The starting design is an 86-residue helical minibinder that sits against a GIY-YIG nuclease family protein from Phenylobacterium, on a surface made largely of loops. Every structure and outcome described here is a computed prediction, with no experimental measurement behind it.

Target sequence: MQDFIELLGASGAAYRFRRRLTGTPHLPAAGNYVLVQETASGFKVLTVGASLDLSTLRPPSAARTGRRQSHLFTRLNIARAARTAEHEDLAANYQAARLVTDDA

Starting binder sequence: DKDDFKDFSKEKIDRLFDWVSKEYGVENENAKNAFKFLKKEILKGKSFEKVKNALTKYFKKNDLDGEAEEGAEKIVSYFRNQLKKM

Structure prediction before any mutation:
């Protein structure tokens, strides 16, 4: 899986995400995230999320033999209005994905 | 004291902020501007508490609230800890 992916929102805007590596603490900033799963033809978006602290996210474990690997990608976005708008734009384009926010 | 940013060289601080920008792809303006502000405050050699309070005020002023003080403390602590490792 590449270090960066771009995902389109329903608006057609592109949002760039960086792959979250294991073994190193993430910068504890607010932002957007996606969980993706590798497929034969590319990837499938499993989760679209927004978080007040991206360091609280757990990157997925290495897949067992014969199973498809999942990857966590993050995007720094510390302005609440922008983070919320981008989350909603992505959510509208990935309607099969699980949606997660920490509103409180 | 050892929570004071004045004990770190400008070169060390510059390298850390450059690394963070590359590592996390700090591209959007809200993150870029916040880290530019933070770098400026750290370069003044202020105490941890003063830098945290300045970033908290920055977050509140720029509608980056939610949990502005807690968020600011986590970020400043991250940068202090990274500087200590270097």
């Amino acid at each position: 899986m590449q270090d960066f992916i771009e995902l389109l929102g329903a608006s057609g805007a592109a949002y760039r995400f960086r792959r979250r590596l294991t073994g190193t603490p993430h910068l504890p900033a607010a932002g957007n995230y996606v969980l993706v799963q590798e497929t034969a033809s590319g990837f499938k978006v499993l989760t679209v999320g927004a978080s007040l602290d991206l360091s609280t996210l757990r990157p997925p474990s290495a897949a067992r033999t014969g199973r498809r690997q999942s990857h966590l990608f993050t995007r720094l976005n510390i302005a609440r209005a922008a983070r919320t708008a981008e989350h909603e734009d992505l959510a509208a384009n990935y309607q099969a994905a699980r949606l997660v926010t920490d509103d409180a | 004291d050892k929570d004071d940013f004045k004990d770190f060289s400008k070169e060390k601080i510059d390298r850390l902020f450059d690394w963070v920008s590359k590592e996390y792809g700090v591209e959007n303006e809200n993150a870029k501007n916040a880290f530019k502000f933070l770098k400026k405050e750290i370069l003044k050699g202020k105490s941890f508490e003063k830098v945290k309070n300045a970033l908290t005020k920055y977050f509140k002023k720029n509608d980056l609230d939610g949990e502005a003080e807690e968020g600011a403390e986590k970020i400043v602590s991250y940068f202090r800890n990274q500087l200590k490792k270097m």

The binder's Tyr24, Phe35, Tyr78 and Phe79 gather around target Leu27, while its Lys74, Ile75 and Tyr78 meet target Pro28. Binder Asn28, Asn30 and Leu64 lie along a second stretch, target Leu76 to Ala79. Salt bridges reach target Arg16, Asp53 and Arg80.

Each candidate is compared with its parent, the best design so far, and its edits are carried forward only if it improves on that parent. Residues belong to the binder unless marked as the target's.

## Candidate 1

What Leu64Phe does, basically, is leave predicted binding as it was. In this loop, leucine touches target Ile78 and Ala79, whereas phenylalanine touches only the isoleucine. Contacts also shift elsewhere, including a new backbone hydrogen bond between Asp63 and target Arg80, so gains and losses may cancel.

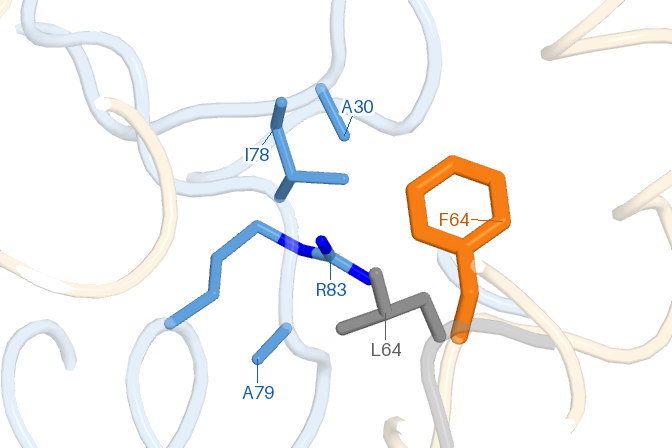
Leu64Phe beside target Ile78 and Ala79, with the old side chain gray, the new one orange and target residues blue. Only one of the repeated predictions is pictured each time, with dashes for its possible hydrogen bonds; the text follows the consensus of the predictions, so the two can differ.

## Candidate 2

Following Tyr24Thr + Val76Ala, the modelled complex is less stable. Tyr24, in helix 1, hydrogen-bonds to the backbone of target Pro25 and Leu27 and rests against target His26, Leu27 and Leu76. The short threonine keeps only the last contact. Position 76 of the binder has no lasting target contact either way, which makes the lost tyrosine the likelier cause.

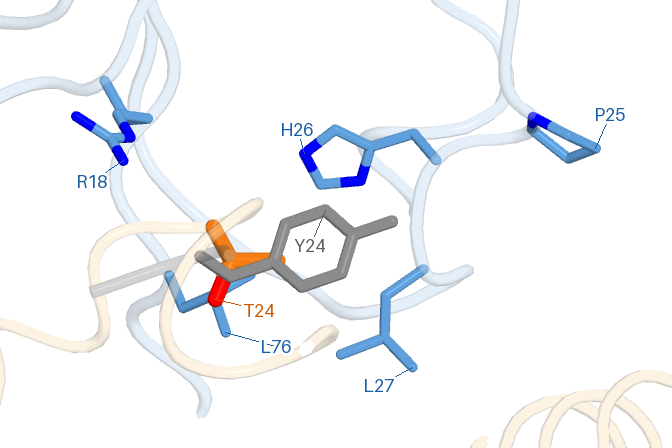
Tyr24Thr with target Pro25, His26, Leu27 and Leu76.

## Candidate 3

Lys74Leu + Ile75Tyr, applied to helix 4, is predicted to yield a much looser binder. Leucine still meets target Pro28 but cannot replace lysine's salt bridge to target Asp53. The bulky Tyr75 keeps isoleucine's contact with target Ala29 but loses target Pro28, and Tyr24 loses its hydrogen bond to target Leu27. Either edit could be responsible.

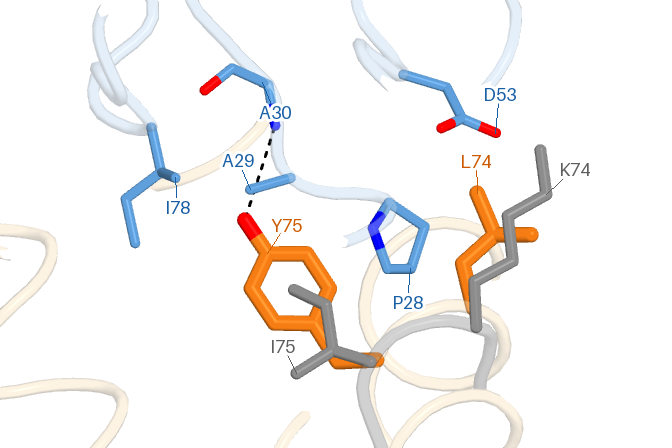
Lys74Leu + Ile75Tyr near target Pro28, Ala29 and Asp53.

## Candidate 4

Of the parent and the Ile75Ala + Tyr78His variant, the better predicted binder is the parent, by far. Ile75 covers target Pro28 and Ala29, whereas alanine only grazes the proline. His78 retains tyrosine's contacts with target Leu27 and Pro28, but the binder shifts position. Helix 4 may need more nonpolar surface to stay seated.

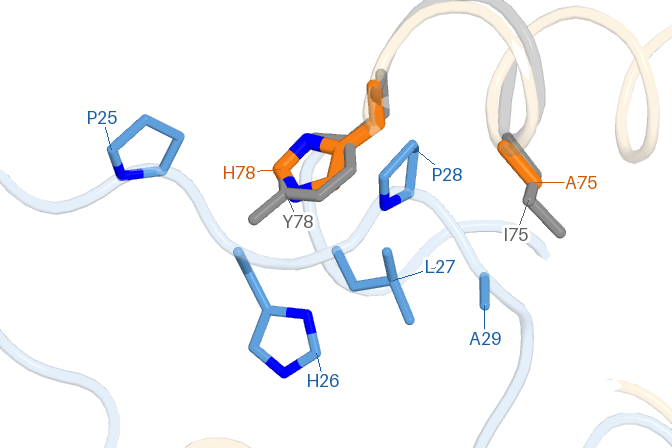
Ile75Ala + Tyr78His with target Leu27, Pro28 and Ala29.

## Candidate 5

The interface after Leu64Arg is predicted to be more stable. Leucine's packing against target Ile78 and Ala79 gives way to a hydrogen bond with the backbone of target Leu52. Arginine is long and ends in hydrogen-bond donors, which probably lets it reach a partner unavailable to leucine. This candidate becomes the parent.

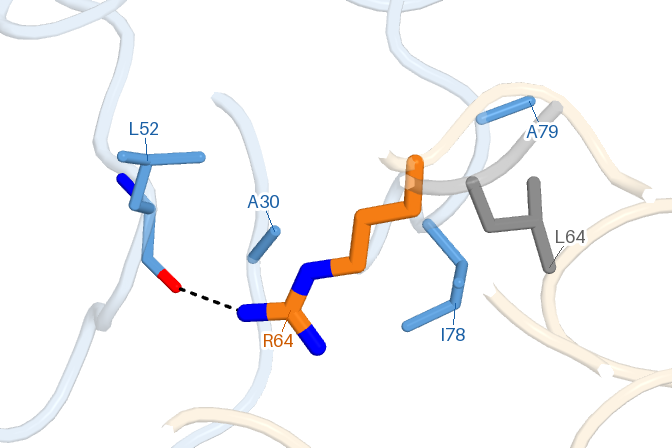
Leu64Arg among target Leu52, Ile78 and Ala79.

## Candidate 6

By the model's reckoning, the Phe35Trp + Lys74Leu variant is a weaker binder than the parent. In helix 2, tryptophan keeps phenylalanine's contacts with target Leu27 and Leu76 and adds target Ile78. Leu74, however, leaves target Pro28 and lies against target Asp53 with no charge to offer it. The lost salt bridge may outweigh the added packing, though the larger ring could carry its own cost.

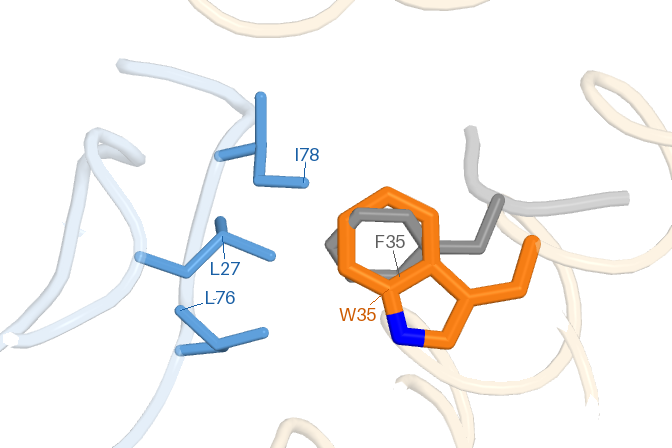
Phe35Trp with target Leu27, Leu76 and Ile78.

## Candidate 7

What Lys22Asn + Asn30Glu does is reduce predicted binding. Position 22 only brushes target Arg18, before and after. Asn30, in helix 2, hydrogen-bonds to target Asn77 and to the backbone of target Ile78 and Ala79. Glutamate keeps the backbone bonds but loses the other, perhaps because a carboxylate cannot donate a hydrogen bond as an amide can.

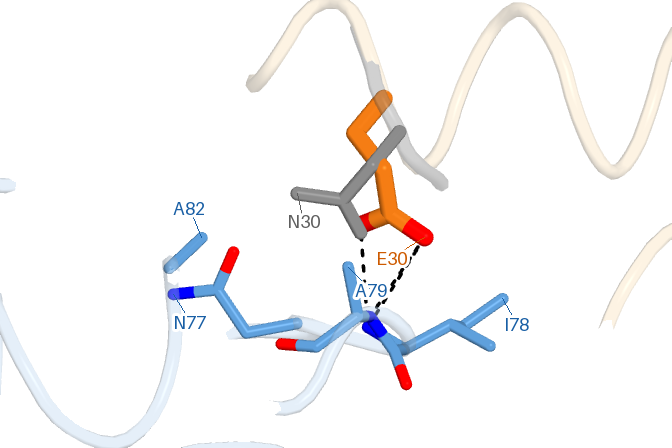
Asn30Glu beside target Asn77, Ile78 and Ala79.

## Candidate 8

Following Asn30Leu + Asp65Ser, the computed complex is far less stable. Leucine is close to asparagine in size, but it makes none of the hydrogen bonds and just skims target Ala79. Asp65 has no persistent target contact in this parent and serine hardly reaches target Arg80, so suspicion falls mainly on position 30.

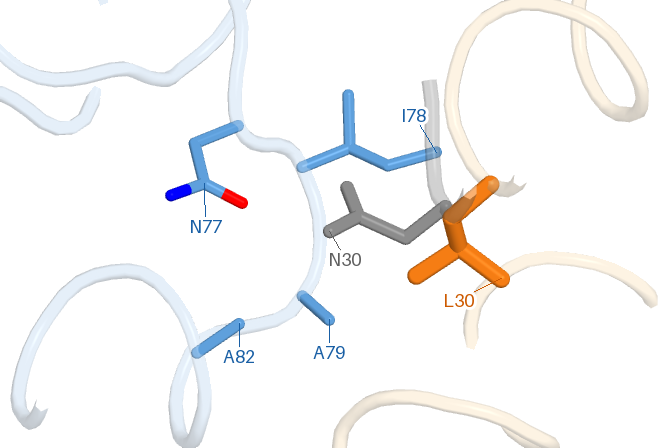
Asn30Leu beside target Asn77, Ile78 and Ala79.

## Candidate 9

Lys74Arg yields a binder predicted to be about equivalent to the parent. Arginine preserves the contact with target Pro28 and the salt bridge to target Asp53, suggesting that either long, positive side chain serves. An added hydrogen bond to the backbone of target Leu52 brings no clear benefit, and Lys74 stays.

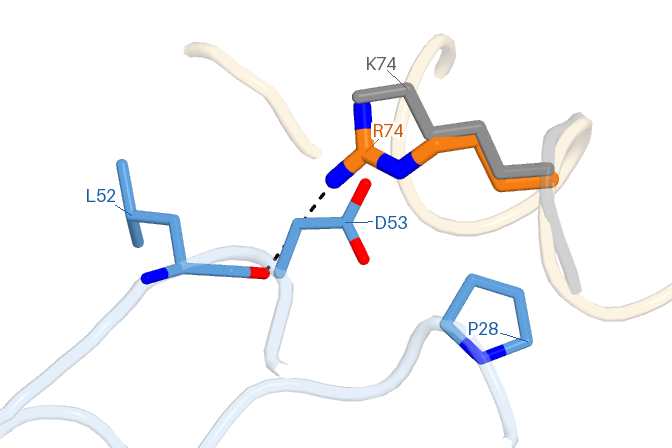
Lys74Arg with target Pro28, Leu52 and Asp53.

## Candidate 10

Between the parent and the Tyr24Lys variant, the prediction strongly favors the parent. Lysine still hydrogen-bonds to the backbone of target Pro25, but loses the bond to target Leu27 and all the ring's packing. Length and a polar tip appear insufficient without a broad aromatic face.

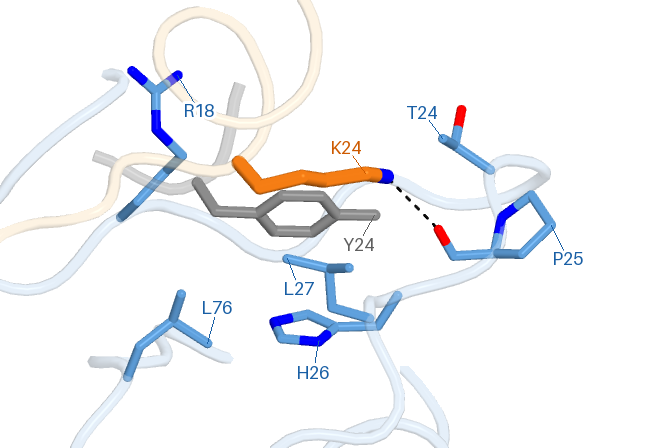
Tyr24Lys with target Pro25, His26, Leu27 and Leu76.

## Candidate 11

The modelled interface after Tyr24Arg + Asp63Pro is much less stable. Of tyrosine's contacts, arginine retains only the packing against target His26. In the loop, Pro63 keeps the backbone hydrogen bond with target Arg80 but lacks aspartate's bond to the backbone of target Ala81. Both edits remove interactions, and both may contribute.

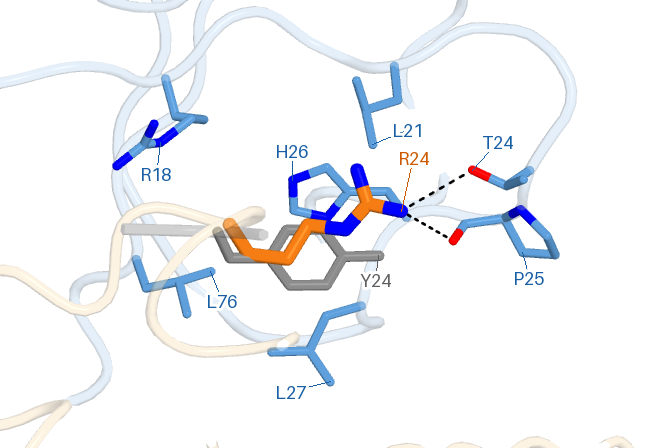
Tyr24Arg with target Pro25, His26, Leu27 and Leu76.

## Candidate 12

By the model's reckoning, the Glu23Thr + Asn28Gln variant is a stronger binder than the parent. Glu23, in helix 1, only grazes target Arg18 and Leu21, whereas threonine settles against that leucine. In the following loop, Asn28 hydrogen-bonds to the backbone of target Leu76. Glutamine, one carbon longer, instead lies against target Arg75 and Asn77 and hydrogen-bonds to target Glu86. Closer packing, longer reach or both could explain the gain. The two edits join Arg64 in the new parent.

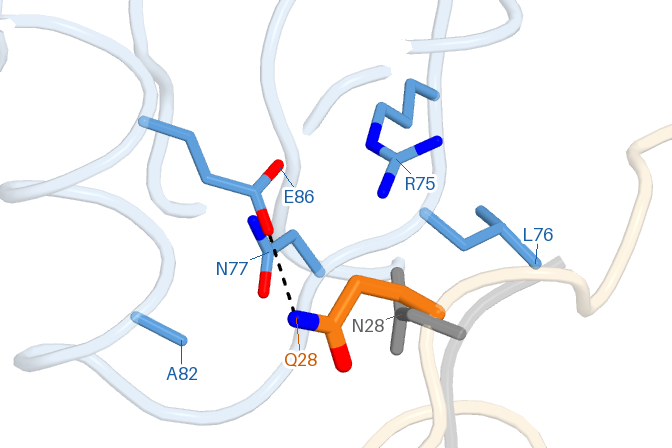
Asn28Gln among target Arg75, Leu76, Asn77 and Glu86.

## Candidate 13

Tyr24Val + Glu27Arg sharply reduces predicted binding. The variant cannot be placed reliably on the target, so its contacts are unknown. Chemistry suggests two difficulties: valine lacks tyrosine's ring and hydroxyl, and arginine reverses the charge of a loop residue that touches target Arg16 and pairs with target Arg18 in the parent.

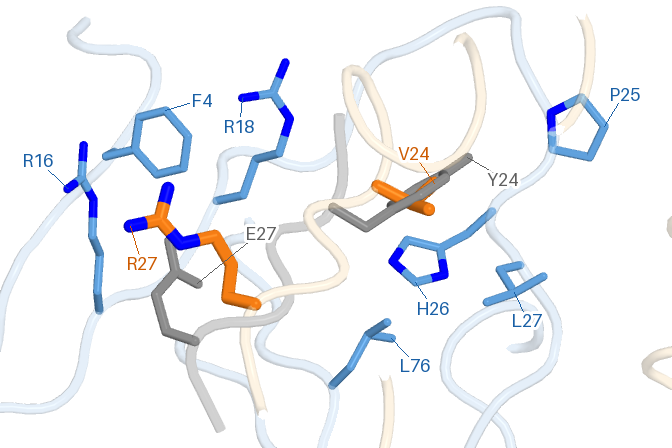
Tyr24Val + Glu27Arg with target Arg16, Arg18, His26 and Leu27.

## Candidate 14

Following Glu27Arg + Asn30Ala, the complex is expected to be far less stable. Arg27 gives up the salt bridge to target Arg18 and brings a positive charge close to target Arg16. Ala30 loses asparagine's hydrogen bonds and scarcely meets target Ala79, while Gln28 loses its bond to target Glu86. Repulsion and missing hydrogen bonds probably act together.

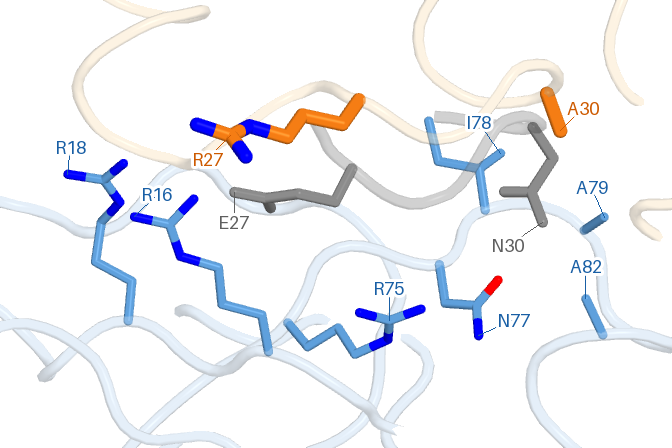
Glu27Arg + Asn30Ala with target Arg16, Arg18, Asn77 and Ala79.

## Candidate 15

Tyr24Thr, applied alone, yields a much looser binder in the prediction. No trustworthy bound arrangement emerges, so there are no new contacts to compare. Unlike candidate 2, this variant isolates the edit, and it suggests that tyrosine's hold on target Pro25 to Leu27 helps position the whole binder.

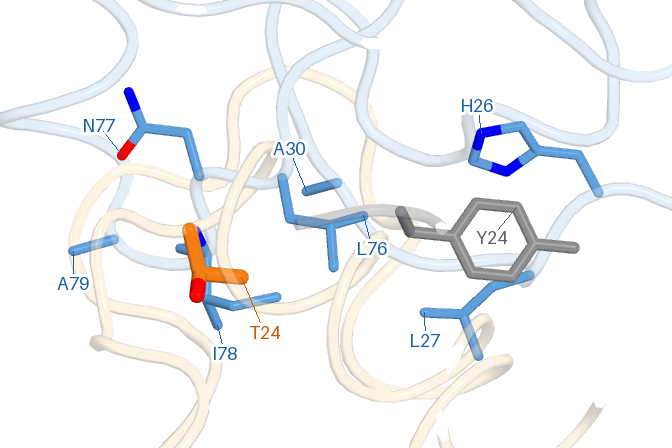
Tyr24Thr, laid onto the earlier design's pose, near target His26, Leu27 and Leu76.

## Candidate 16

Of the parent and the Tyr24Thr + Gln28Glu variant, the parent is by far the better predicted binder. Thr24 touches only target His26. Glu28 leaves glutamine's partners, including the acidic target Glu86, for a salt bridge with target Arg18, and Asn30 loses its bonds to the target backbone. The new charge pair does not appear to make up for the tyrosine.

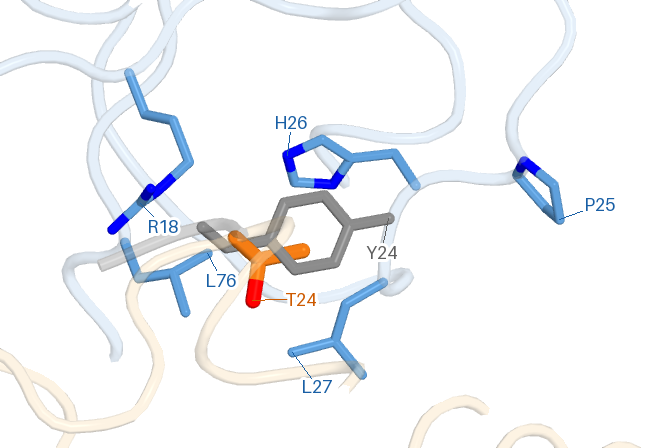
Tyr24Thr with target Arg18, His26, Leu27 and Leu76.

## Candidate 17

The interface after Tyr78Ile is computed to be much less stable. In the parent, this helix 4 tyrosine lies against target Leu27 and Pro28. The variant's placement is too uncertain for contacts to explain the loss, but aromatic rings often stack well on proline, and a branched isoleucine may be a poor substitute.

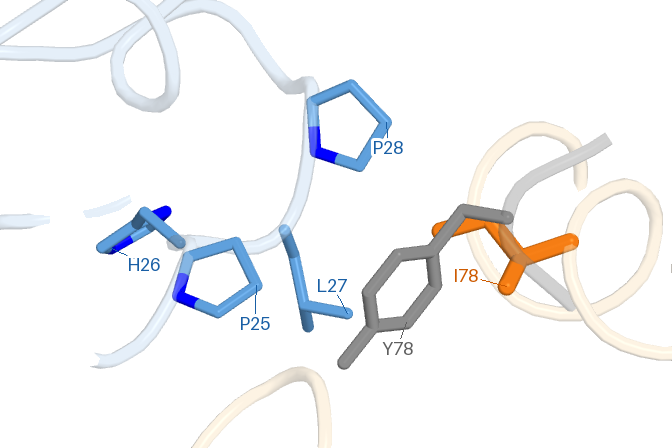
Tyr78Ile beside target Leu27 and Pro28.

## Candidate 18

By the model's reckoning, the Lys74Pro + Tyr78Leu variant is a far weaker binder than the parent. Leu78 still meets target Leu27 and Pro28. Pro74 keeps the contact with target Pro28, but forfeits the salt bridge to target Asp53 and may distort helix 4. The losses spread: Thr23 leaves target Leu21, Tyr24 loses its hydrogen bond to target Leu27, and Glu27 its salt bridge to target Arg18.

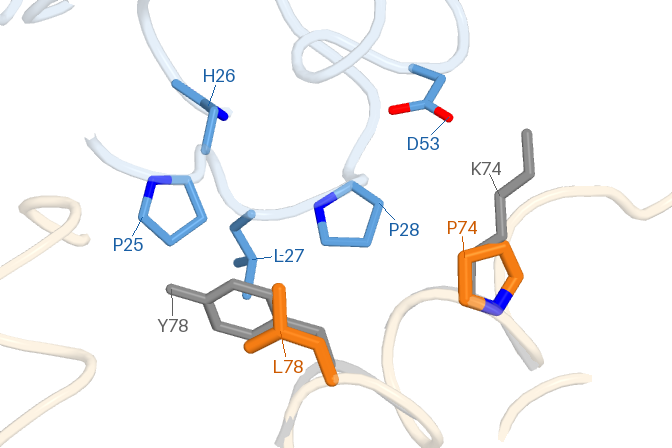
Lys74Pro + Tyr78Leu with target Leu27, Pro28 and Asp53.

## Candidate 19

Glu67Asn leaves predicted binding essentially as it was. This loop glutamate has no sustained target contact in the parent, and asparagine merely brushes target Leu52. Little seems to be gained or lost, and the edit is not kept.

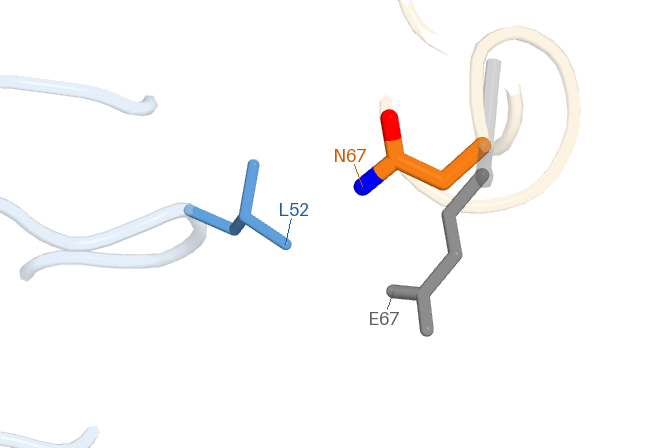
Glu67Asn near target Leu52.

## What this target wants from a binder

The best design is candidate 12, which carries Glu23Thr + Asn28Gln + Leu64Arg. It is predicted to bind far better than the starting design, with a confidently modelled interface.

Final binder sequence: DKDDFKDFSKEKIDRLFDWVSKTYGVEQENAKNAFKFLKKEILKGKSFEKVKNALTKYFKKNDRDGEAEEGAEKIVSYFRNQLKKM

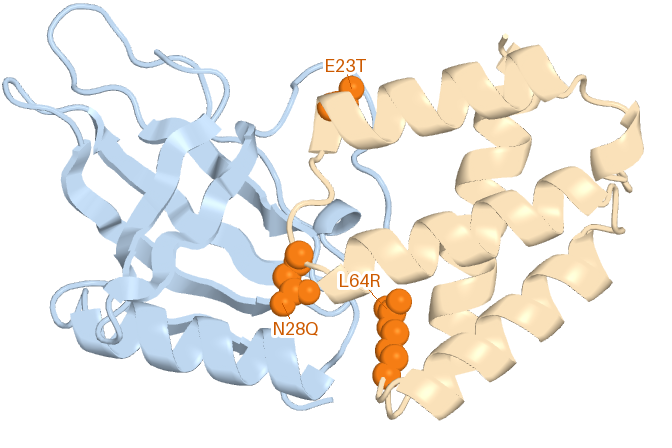
The final complex, with the target pale blue, the binder pale orange and side chains that differ from the start as orange spheres.

The predictions favor an aromatic and nonpolar cluster around target Leu27 and Pro28. Tyr24 supplies both packing and hydrogen bonds to the target backbone, and Tyr78 supplies a flat face; single edits support the importance of each. Phe35, Ile75 and Phe79 complete the cluster, though none is tested alone.

Along target Arg75 to Ala79, they favor neutral amides at positions 28 and 30, with Gln28 also reaching target Glu86. The evidence for both comes from paired edits, and the gain with Gln28 cannot be separated from that of Thr23 against target Leu21. Elsewhere they favor arginine at 64 for the backbone of target Leu52 and, less directly, lysine or arginine at 74 opposite target Asp53 and an acid at 27 beside target Arg16 and Arg18.

They argue against trading either tyrosine for a nonaromatic side chain. Paired edits also caution against removing the amide at 30, placing a positive charge at 27 or losing the one at 74. Extra contacts alone do not ensure better predicted binding, and both improvements leave the aromatic cluster and Asn30 in place.